The target is a transcriptional regulator of the PadR family.

Target sequence: MGNRTDIWQGTLALMVLKTLATMGPQHGYGIARRIEQTSGDALALNYGTLYPALLKLEQEGAIASEWGLSENNRKAKFYKLTRTGHAQLKREAKEWNQTTAILARFLEGESA

Starting nanobody, numbered straight through from its first residue: EVQLVESGGGLVQAGGSLRLSCVASGIPLNLLLMAWYRQPPGNERDWVATIILFKTSYADSVKGRFTVSRDNAKNTLYLQMNSLEPEDTATYYCWDWLNDIWGQGTLVTVSS

In silico complex, binder last:
Amino acid sequence: MGNRTDIWQGTLALMVLKTLATMGPQHGYGIARRIEQTSGDALALNYGTLYPALLKLEQEGAIASEWGLSENNRKAKFYKLTRTGHAQLKREAKEWNQTTAILARFLEGESA
Amino acid sequence: EVQLVESGGGLVQAGGSLRLSCVASGIPLNLLLMAWYRQPPGNERDWVATIILFKTSYADSVKGRFTVSRDNAKNTLYLQMNSLEPEDTATYYCWDWLNDIWGQGTLVTVSS
């Protein structure tokens, strides 16, 4: 089965940016786990979709990475939000607020 | 300014029902992730329920009794609380995760 829809990919990227803005530098597993916990475990992240999202964000300069040691003393790639990433988060959160107002009226329906 | 305002709290007898409202102003009610938390007197703030996109999730202690919903035309998130118990006594808060906004809270007191 191919890639997720563009909406899903954009939503995942936004959640990654917000998560890093909140918790600071973190490895991929930690990012995924924090997103799952924040959702009340309503989401279960697929690593196959998370790592491409991290790669794309890094290629865009929104996050940067470096190797470090995890709590288990294993090498892990740690990601942090860059200045570009902070700006992207603010812009995309604003756009999301506007888009969700439109979609919510359409998707959730209005009372008759 | 941008804010969330909870209302609908009050005194209710055990077994009763209340509907809490969380009205967003200055921004649209967020579709990405909204949550309800509660803080019992003298205790820490506990997670109650989350609504994310098309999914809802509930703490075990409230499953089957509480329901989150939204009315986008009124820019309002609801928490319907049924079969209330004295241990549900708390100040209830709504949270917009993406924008990092908390409401001021509304007190619910459940008497035996």

All the structures here are computer models, and every statement about binding is a prediction that nobody has yet tested at the bench.

The first design carried one replacement, L to F at position 29, in the binder's first CDR loop. It was inferior to the reference by the score, by a plain margin, so the starting nanobody remained the reference. In that reference, L29 sat at the edge of the interface and only grazed T100, on one of the target's helices. With F29 in place, the model did not settle on a pose we could trust, so there are no new contacts to describe. Phenylalanine is bulkier than leucine, and one possible reading is that the extra size was poorly accommodated.

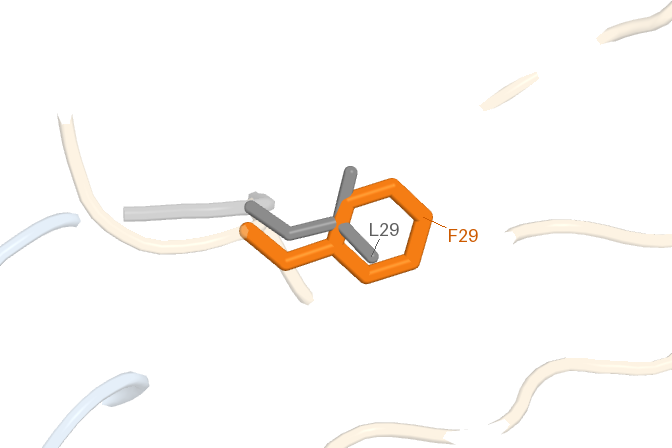
The L to F replacement at position 29, with the old side chain in gray and the new one in orange; no target residue, which would be blue, is close enough to be drawn. Here and below, any dashes link polar atoms that lie close in one sampled model; the text goes by what most predictions agree on, which may be fewer bonds.

The second design combined two replacements, L to D at position 29 and L to M at position 98. Together they were predicted to be strongly deleterious, and the reference stood. Position 29 was the same lightly touching residue as before. Position 98, in the third CDR loop, was doing far more: the L98 side chain lay against the target's L14, A93 and W96, and its backbone hydrogen-bonded to K18. No reliable pose came back for the pair. Aspartate brings a charge where a greasy residue had been, which may have hurt, but with both positions changed at once we can't divide the blame.

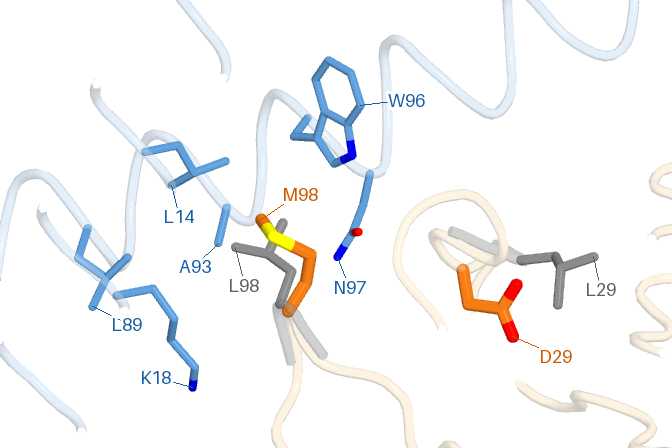
The replacements L to D at position 29 and L to M at position 98, with the target's L14, K18, L89, A93, W96 and N97.

Next came a design with I to Y at position 52 and N to Q at position 99. Predicted binding was clearly reduced, and again the starting nanobody was kept. I52, in the second CDR loop, had rested on the target's S39 and L43. N99, in the third, had hydrogen-bonded to N97. Glutamine keeps the amide of asparagine on a longer arm, while tyrosine is much larger than isoleucine and adds a hydroxyl. Either change of size could have disturbed the fit, but the pose was not dependable, and nothing here separates the two replacements.

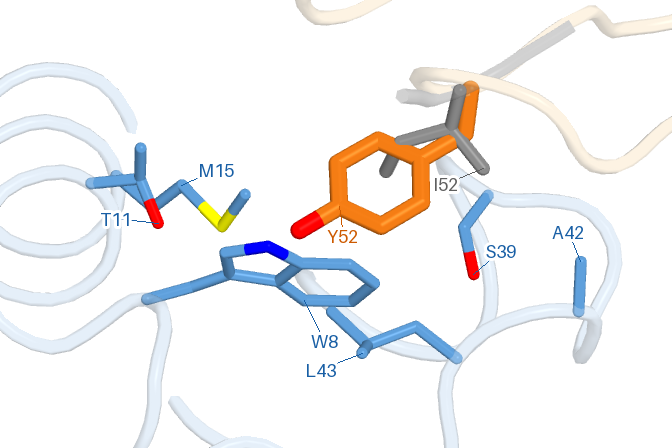
The replacements I to Y at position 52 and N to Q at position 99, with the target's W8, T11, M15, S39, A42 and L43 drawn.

We then looked at position 28, again in the first CDR loop, where P was exchanged for T. The modelled interface improved by a large margin, and this design became the new reference. P28 had touched A101 on the target; T28 touched A101 and its neighbor T100 as well. Farther away, the side chain of S57 gained a hydrogen bond to the backbone of S39, while K55 lost its hydrogen bond to the backbone of A42. Threonine is small and lacks proline's ring, which ties side chain to backbone, so a loop freer to adjust is a plausible explanation. The modest change in contacts doesn't by itself account for so large a gain.

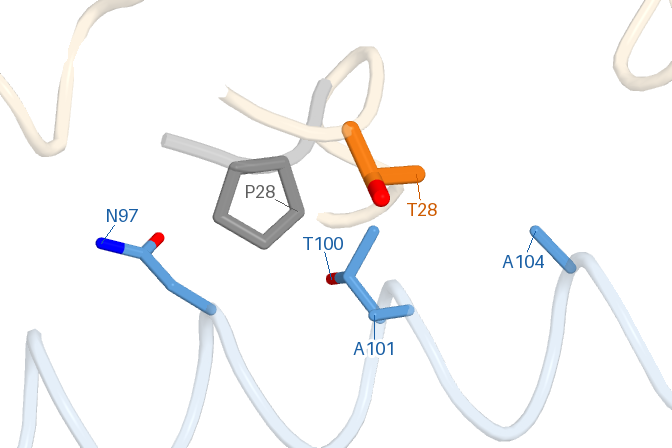
The P to T replacement at position 28, beside the target's N97, T100, A101 and A104.

With T28 carried forward, the following design made two replacements in the same loop: I to H at position 27 and N to F at position 30. The pair was predicted to be severely deleterious, so the T28 design stayed in place. I27 had made only a marginal approach to the target's N97. N30 had a more definite job, a hydrogen bond to W96. Phenylalanine's side chain cannot make that bond, and its loss may have contributed. Still, histidine arrived at the same time, the model gave no firm pose, and the share owed to each replacement is unknown.

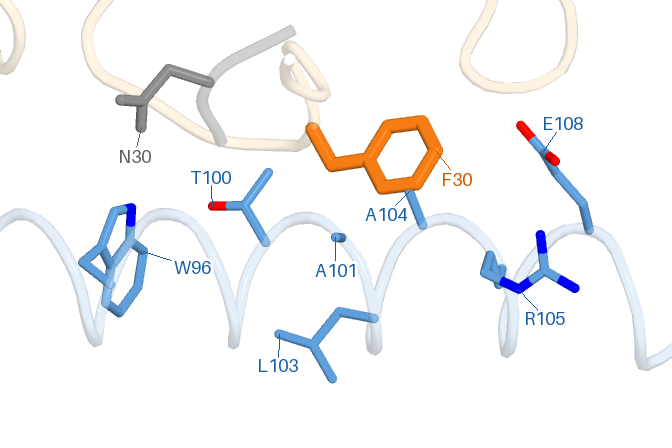
The N to F replacement at position 30, laid onto the earlier design's pose, with the target's W96, T100, A101, L103, A104, R105 and E108.

Another two-part design had L to F at position 31 and S to T at position 57. It was superior to the reference by the score, plainly though not dramatically, and both replacements were carried forward. L31 had sat against T100 and L103 on the target. F31 kept those two and reached A104 and L107 too. In the second CDR loop, T57 preserved the side-chain hydrogen bonds that S57 had made to the backbones of S39 and G40, and its contact with G40 extended to A42. Elsewhere, S69 came to touch A112 and N72 came to touch L107. A larger nonpolar surface at position 31 probably helped, as did the extra methyl group at 57, but the two were never tried apart.

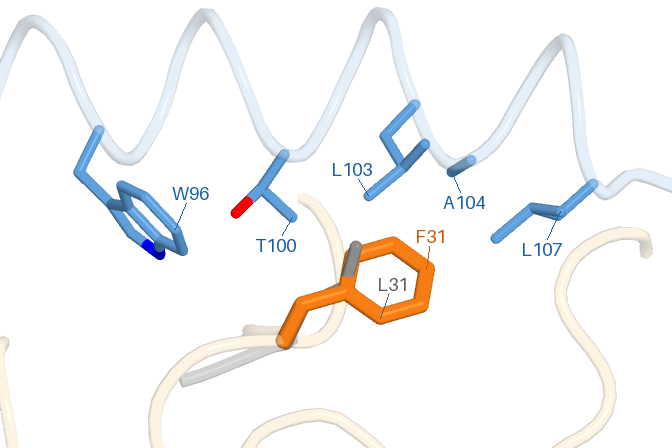
The L to F replacement at position 31, with the target's W96, T100, L103, A104 and L107.

Position 100, near the end of the third CDR loop, was next, with D replaced by T. The effect was predicted to be neutral, and the reference did not change. D100 had come only marginally close to K18, a lysine on one of the target's helices. T100 on the binder formed a hydrogen bond to that same lysine. So a contact appeared and the prediction hardly moved. Perhaps the new bond merely made up for losing a negative charge near a positive one.

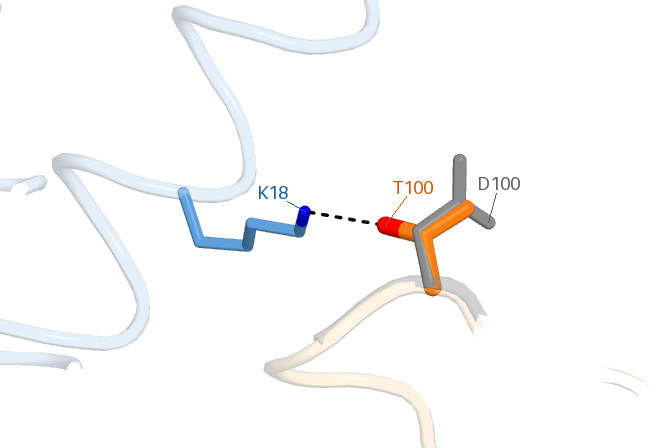
The D to T replacement at position 100, beside the target's K18.

In the second CDR loop, the T at position 50 was then replaced by V. Predicted binding was greatly reduced, and T50 was retained. Looking only at the residue itself, one would see little difference: T50 had rested against the target's S39, and so did V50. The differences lay nearby. T57 lost its hydrogen bonds to the backbones of S39 and G40, and S69 no longer touched A112. Valine is close to threonine in size but has no hydroxyl, so that missing polar group may have mattered to how the loop was held. That is an inference; the direct contact doesn't show it.

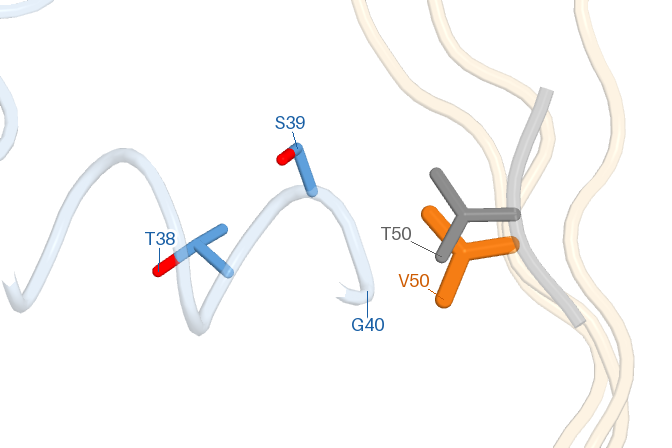
The T to V replacement at position 50, with the target's T38, S39 and G40.

We returned to position 29 and tried L to F once more, this time on the reference carrying T28, F31 and T57. The modelled interface deteriorated badly, and the replacement was not kept. L29 still did no more than brush T100, and F29 again left us without a pose to interpret. The same substitution had already lost ground on the starting nanobody; here the predicted penalty was larger. Added bulk remains a reasonable suspicion in both settings, but no contact tells us why the second result was harsher.

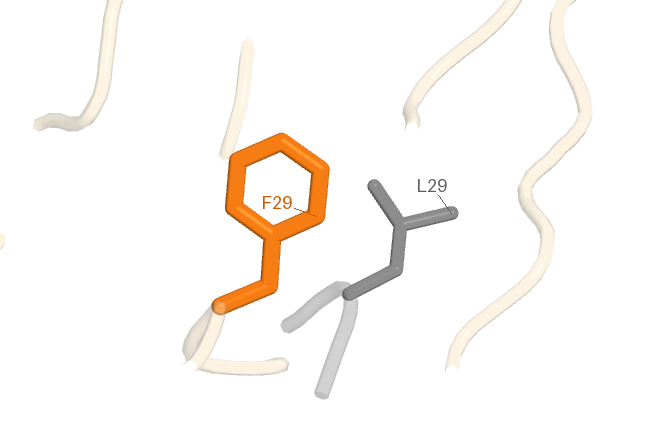
The L to F replacement at position 29 in the later reference; no target residue is close enough to be drawn.

The next design replaced I with Y at position 51, in the second CDR loop. It was predicted to be beneficial by a plain margin, and Y51 joined the reference. I51 had made no steady contact with the target, whereas Y51 lay against A112, at the target's very C-terminus. There was a price: N30 lost a hydrogen bond to N97, K55 came away from A42, and S69 from A112. The long aromatic side chain of tyrosine probably turned an idle position into a useful one, and in the prediction that outweighed the losses.

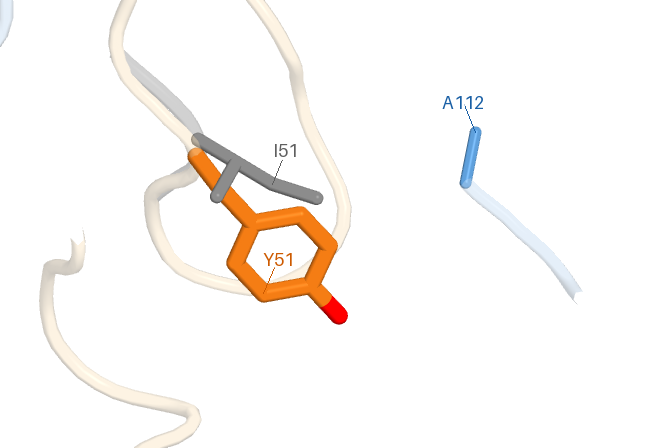
The I to Y replacement at position 51, beside the target's A112.

On this updated reference, D to T at position 100 was tried again. Predicted binding was essentially unchanged, just as before, and D100 stayed. The contacts repeated themselves too: D100 had been only loosely near K18, and the threonine hydrogen-bonded to it. Seeing the same balance in two backgrounds strengthens the case that a small polar residue can stand in for aspartate here, with no predicted advantage.

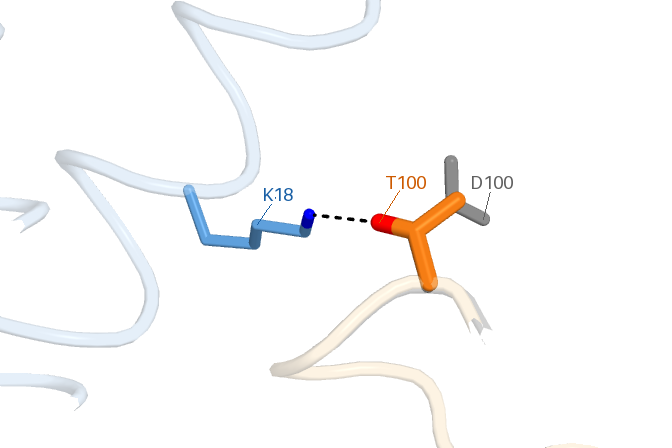
The D to T replacement at position 100 in the updated reference, with the target's K18.

Back in the first CDR loop, the following design exchanged L for P at position 32. It was far inferior to the reference by the score, and L32 was kept. L32 had been nestled against T11, M15 and W96 on the target. The proline version had no trustworthy pose. Proline offers a smaller side chain and restricts the backbone, and either property could plausibly have cost the loop its fit.

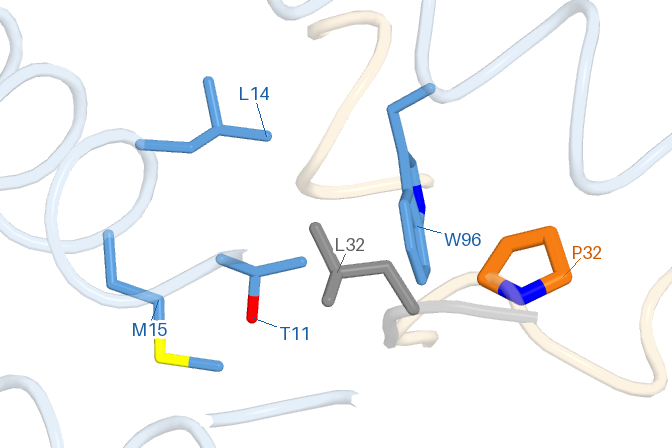
The L to P replacement at position 32, with the target's T11, L14, M15 and W96.

Two replacements came together in the next design: L to N at position 33 and Y to L at position 51. The combination was predicted to be strongly deleterious, and the reference stood. L33, at the end of the first CDR loop, had packed against T38. Y51 had held its contact with A112. Asparagine swaps a nonpolar side chain for a polar one, and leucine gives up the aromatic ring, so both changes had plausible costs. With no solid pose and no single-replacement version of this pair, we can't rank them.

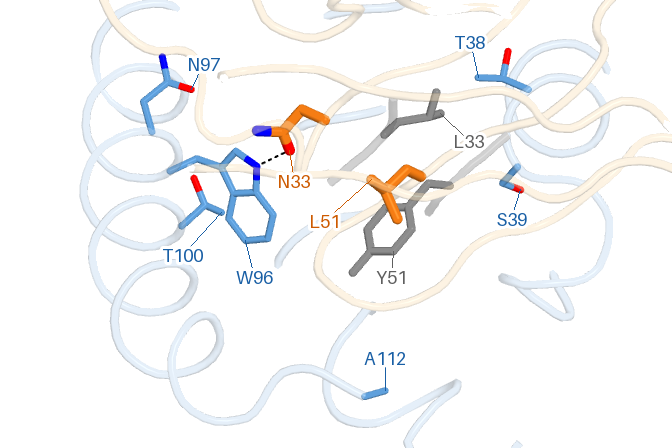
The replacements L to N at position 33 and Y to L at position 51, with the target's T38, S39, W96, N97, T100 and A112.

Position 99 came up again, now alone, with N replaced by F. Predicted binding fell sharply, and N99 was retained. This one is instructive because the new contacts looked respectable. F99 lay against A93 and N97, the backbone of T28 gained a hydrogen bond to N97, and L32 added a contact with L14. What disappeared was the side-chain hydrogen bond from N99 to N97. Losing that polar partner is a likely part of the story, though the contacts alone would not have foretold so large a drop.

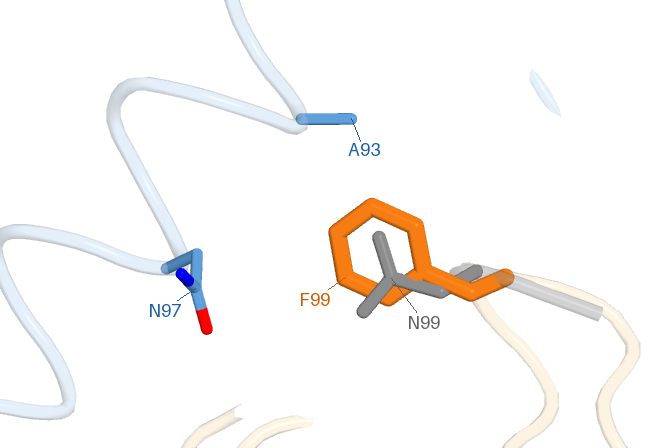
The N to F replacement at position 99, beside the target's A93 and N97.

Then position 33 was tested by itself, with L to F. The modelled interface deteriorated severely, and L33 remained. The leucine had rested on T38; the phenylalanine yielded no pose worth reading in detail. Since this replacement kept the nonpolar character and mainly added size, the space around position 33 may simply be tight.

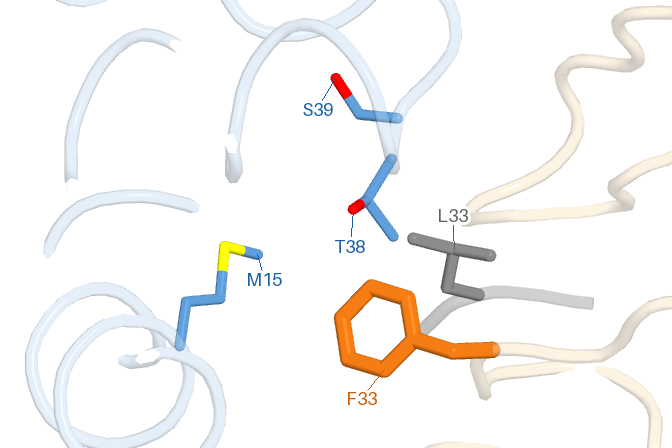
The L to F replacement at position 33, with the target's M15, T38 and S39.

At position 98, L was replaced by R. This was predicted to be highly deleterious, and the reference held. L98 had been in contact with L14, A93 and W96, with its backbone hydrogen-bonded to K18. Arginine would bring a positive charge to a largely nonpolar patch, a likely mismatch, although without a confident pose we can't say where its side chain would go.

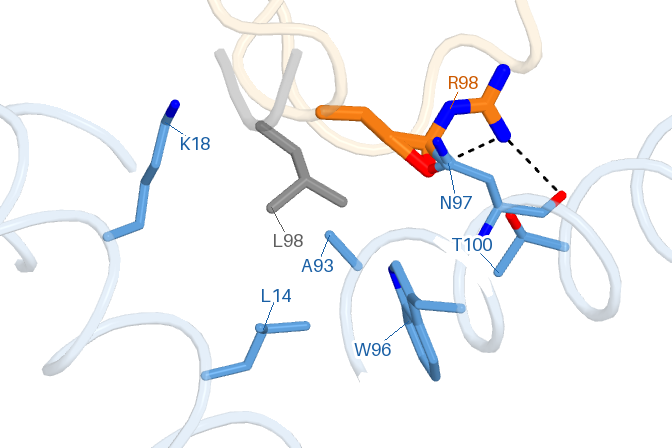
The L to R replacement at position 98, with the target's L14, K18, A93, W96, N97 and T100.

The last design put R in place of D at position 100. It was far inferior to the reference by the score, so D100 stayed. Threonine had been tolerated here twice; arginine was not. The nearby target residue is K18, also positively charged, and repulsion between like charges is a sensible inference that fits all three results, even though the arginine version had no dependable pose.

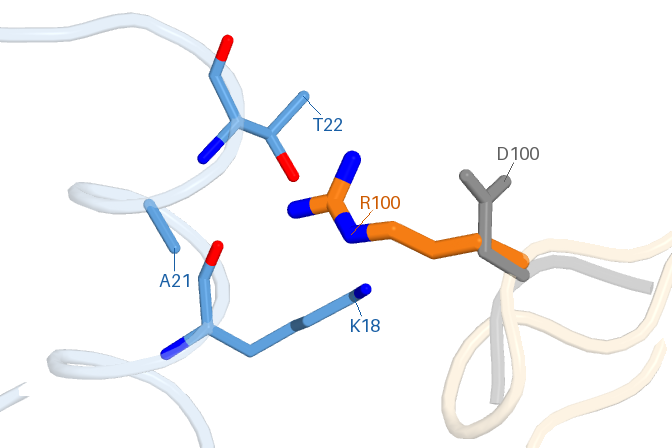
The D to R replacement at position 100, laid onto the earlier design's pose, with the target's K18, A21 and T22.

The best design overall was therefore the one that introduced Y51, which also carried T28, F31 and T57. It was predicted to be far better than the starting nanobody, with a confident modelled interface.

Final sequence: EVQLVESGGGLVQAGGSLRLSCVASGITLNFLLMAWYRQPPGNERDWVATYILFKTTYADSVKGRFTVSRDNAKNTLYLQMNSLEPEDTATYYCWDWLNDIWGQGTLVTVSS

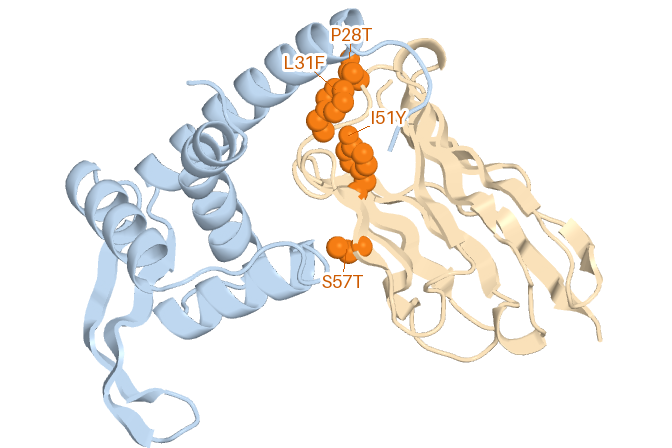
The whole final complex, with the target in pale blue, the binder in pale orange, and the side chains that differ from the start shown as orange spheres.

So what does this target want from a binder? The predictions favor a first CDR loop that lays nonpolar side chains along the target's helices. F31 covers T100, L103, A104 and L107, and L32 sits against T11, M15 and W96. Position 28 favors a small threonine over proline. Position 33 favors leucine: phenylalanine failed there alone, and asparagine failed in company. Position 29 is best left as leucine, since phenylalanine lost twice. N30 is worth keeping for its hydrogen bond to W96, though its replacement was tested only alongside another.

In the second CDR loop, the predictions favor T50 against S39, T57 bonding to the backbones of S39 and G40, and an aromatic tyrosine at 51 over A112. The benefit of T57 is less certain, because it arrived with F31. I52, which touches S39 and L43, should probably stay, but the evidence comes from a paired replacement.

In the third, L98 should stay nonpolar among L14, A93 and W96, and N99 should keep its hydrogen bond to N97. Position 100 accepts aspartate or threonine near K18, but not arginine. W97, against M15, K18 and T38, was never varied, and neither was R19, whose salt bridge with the target's E110 looks worth preserving.

What to avoid, then, is positive charge near K18, charge in the nonpolar patch around L98, and extra bulk at positions 29 and 33. And a new contact is no guarantee: F99 gained several and still lost badly in the prediction.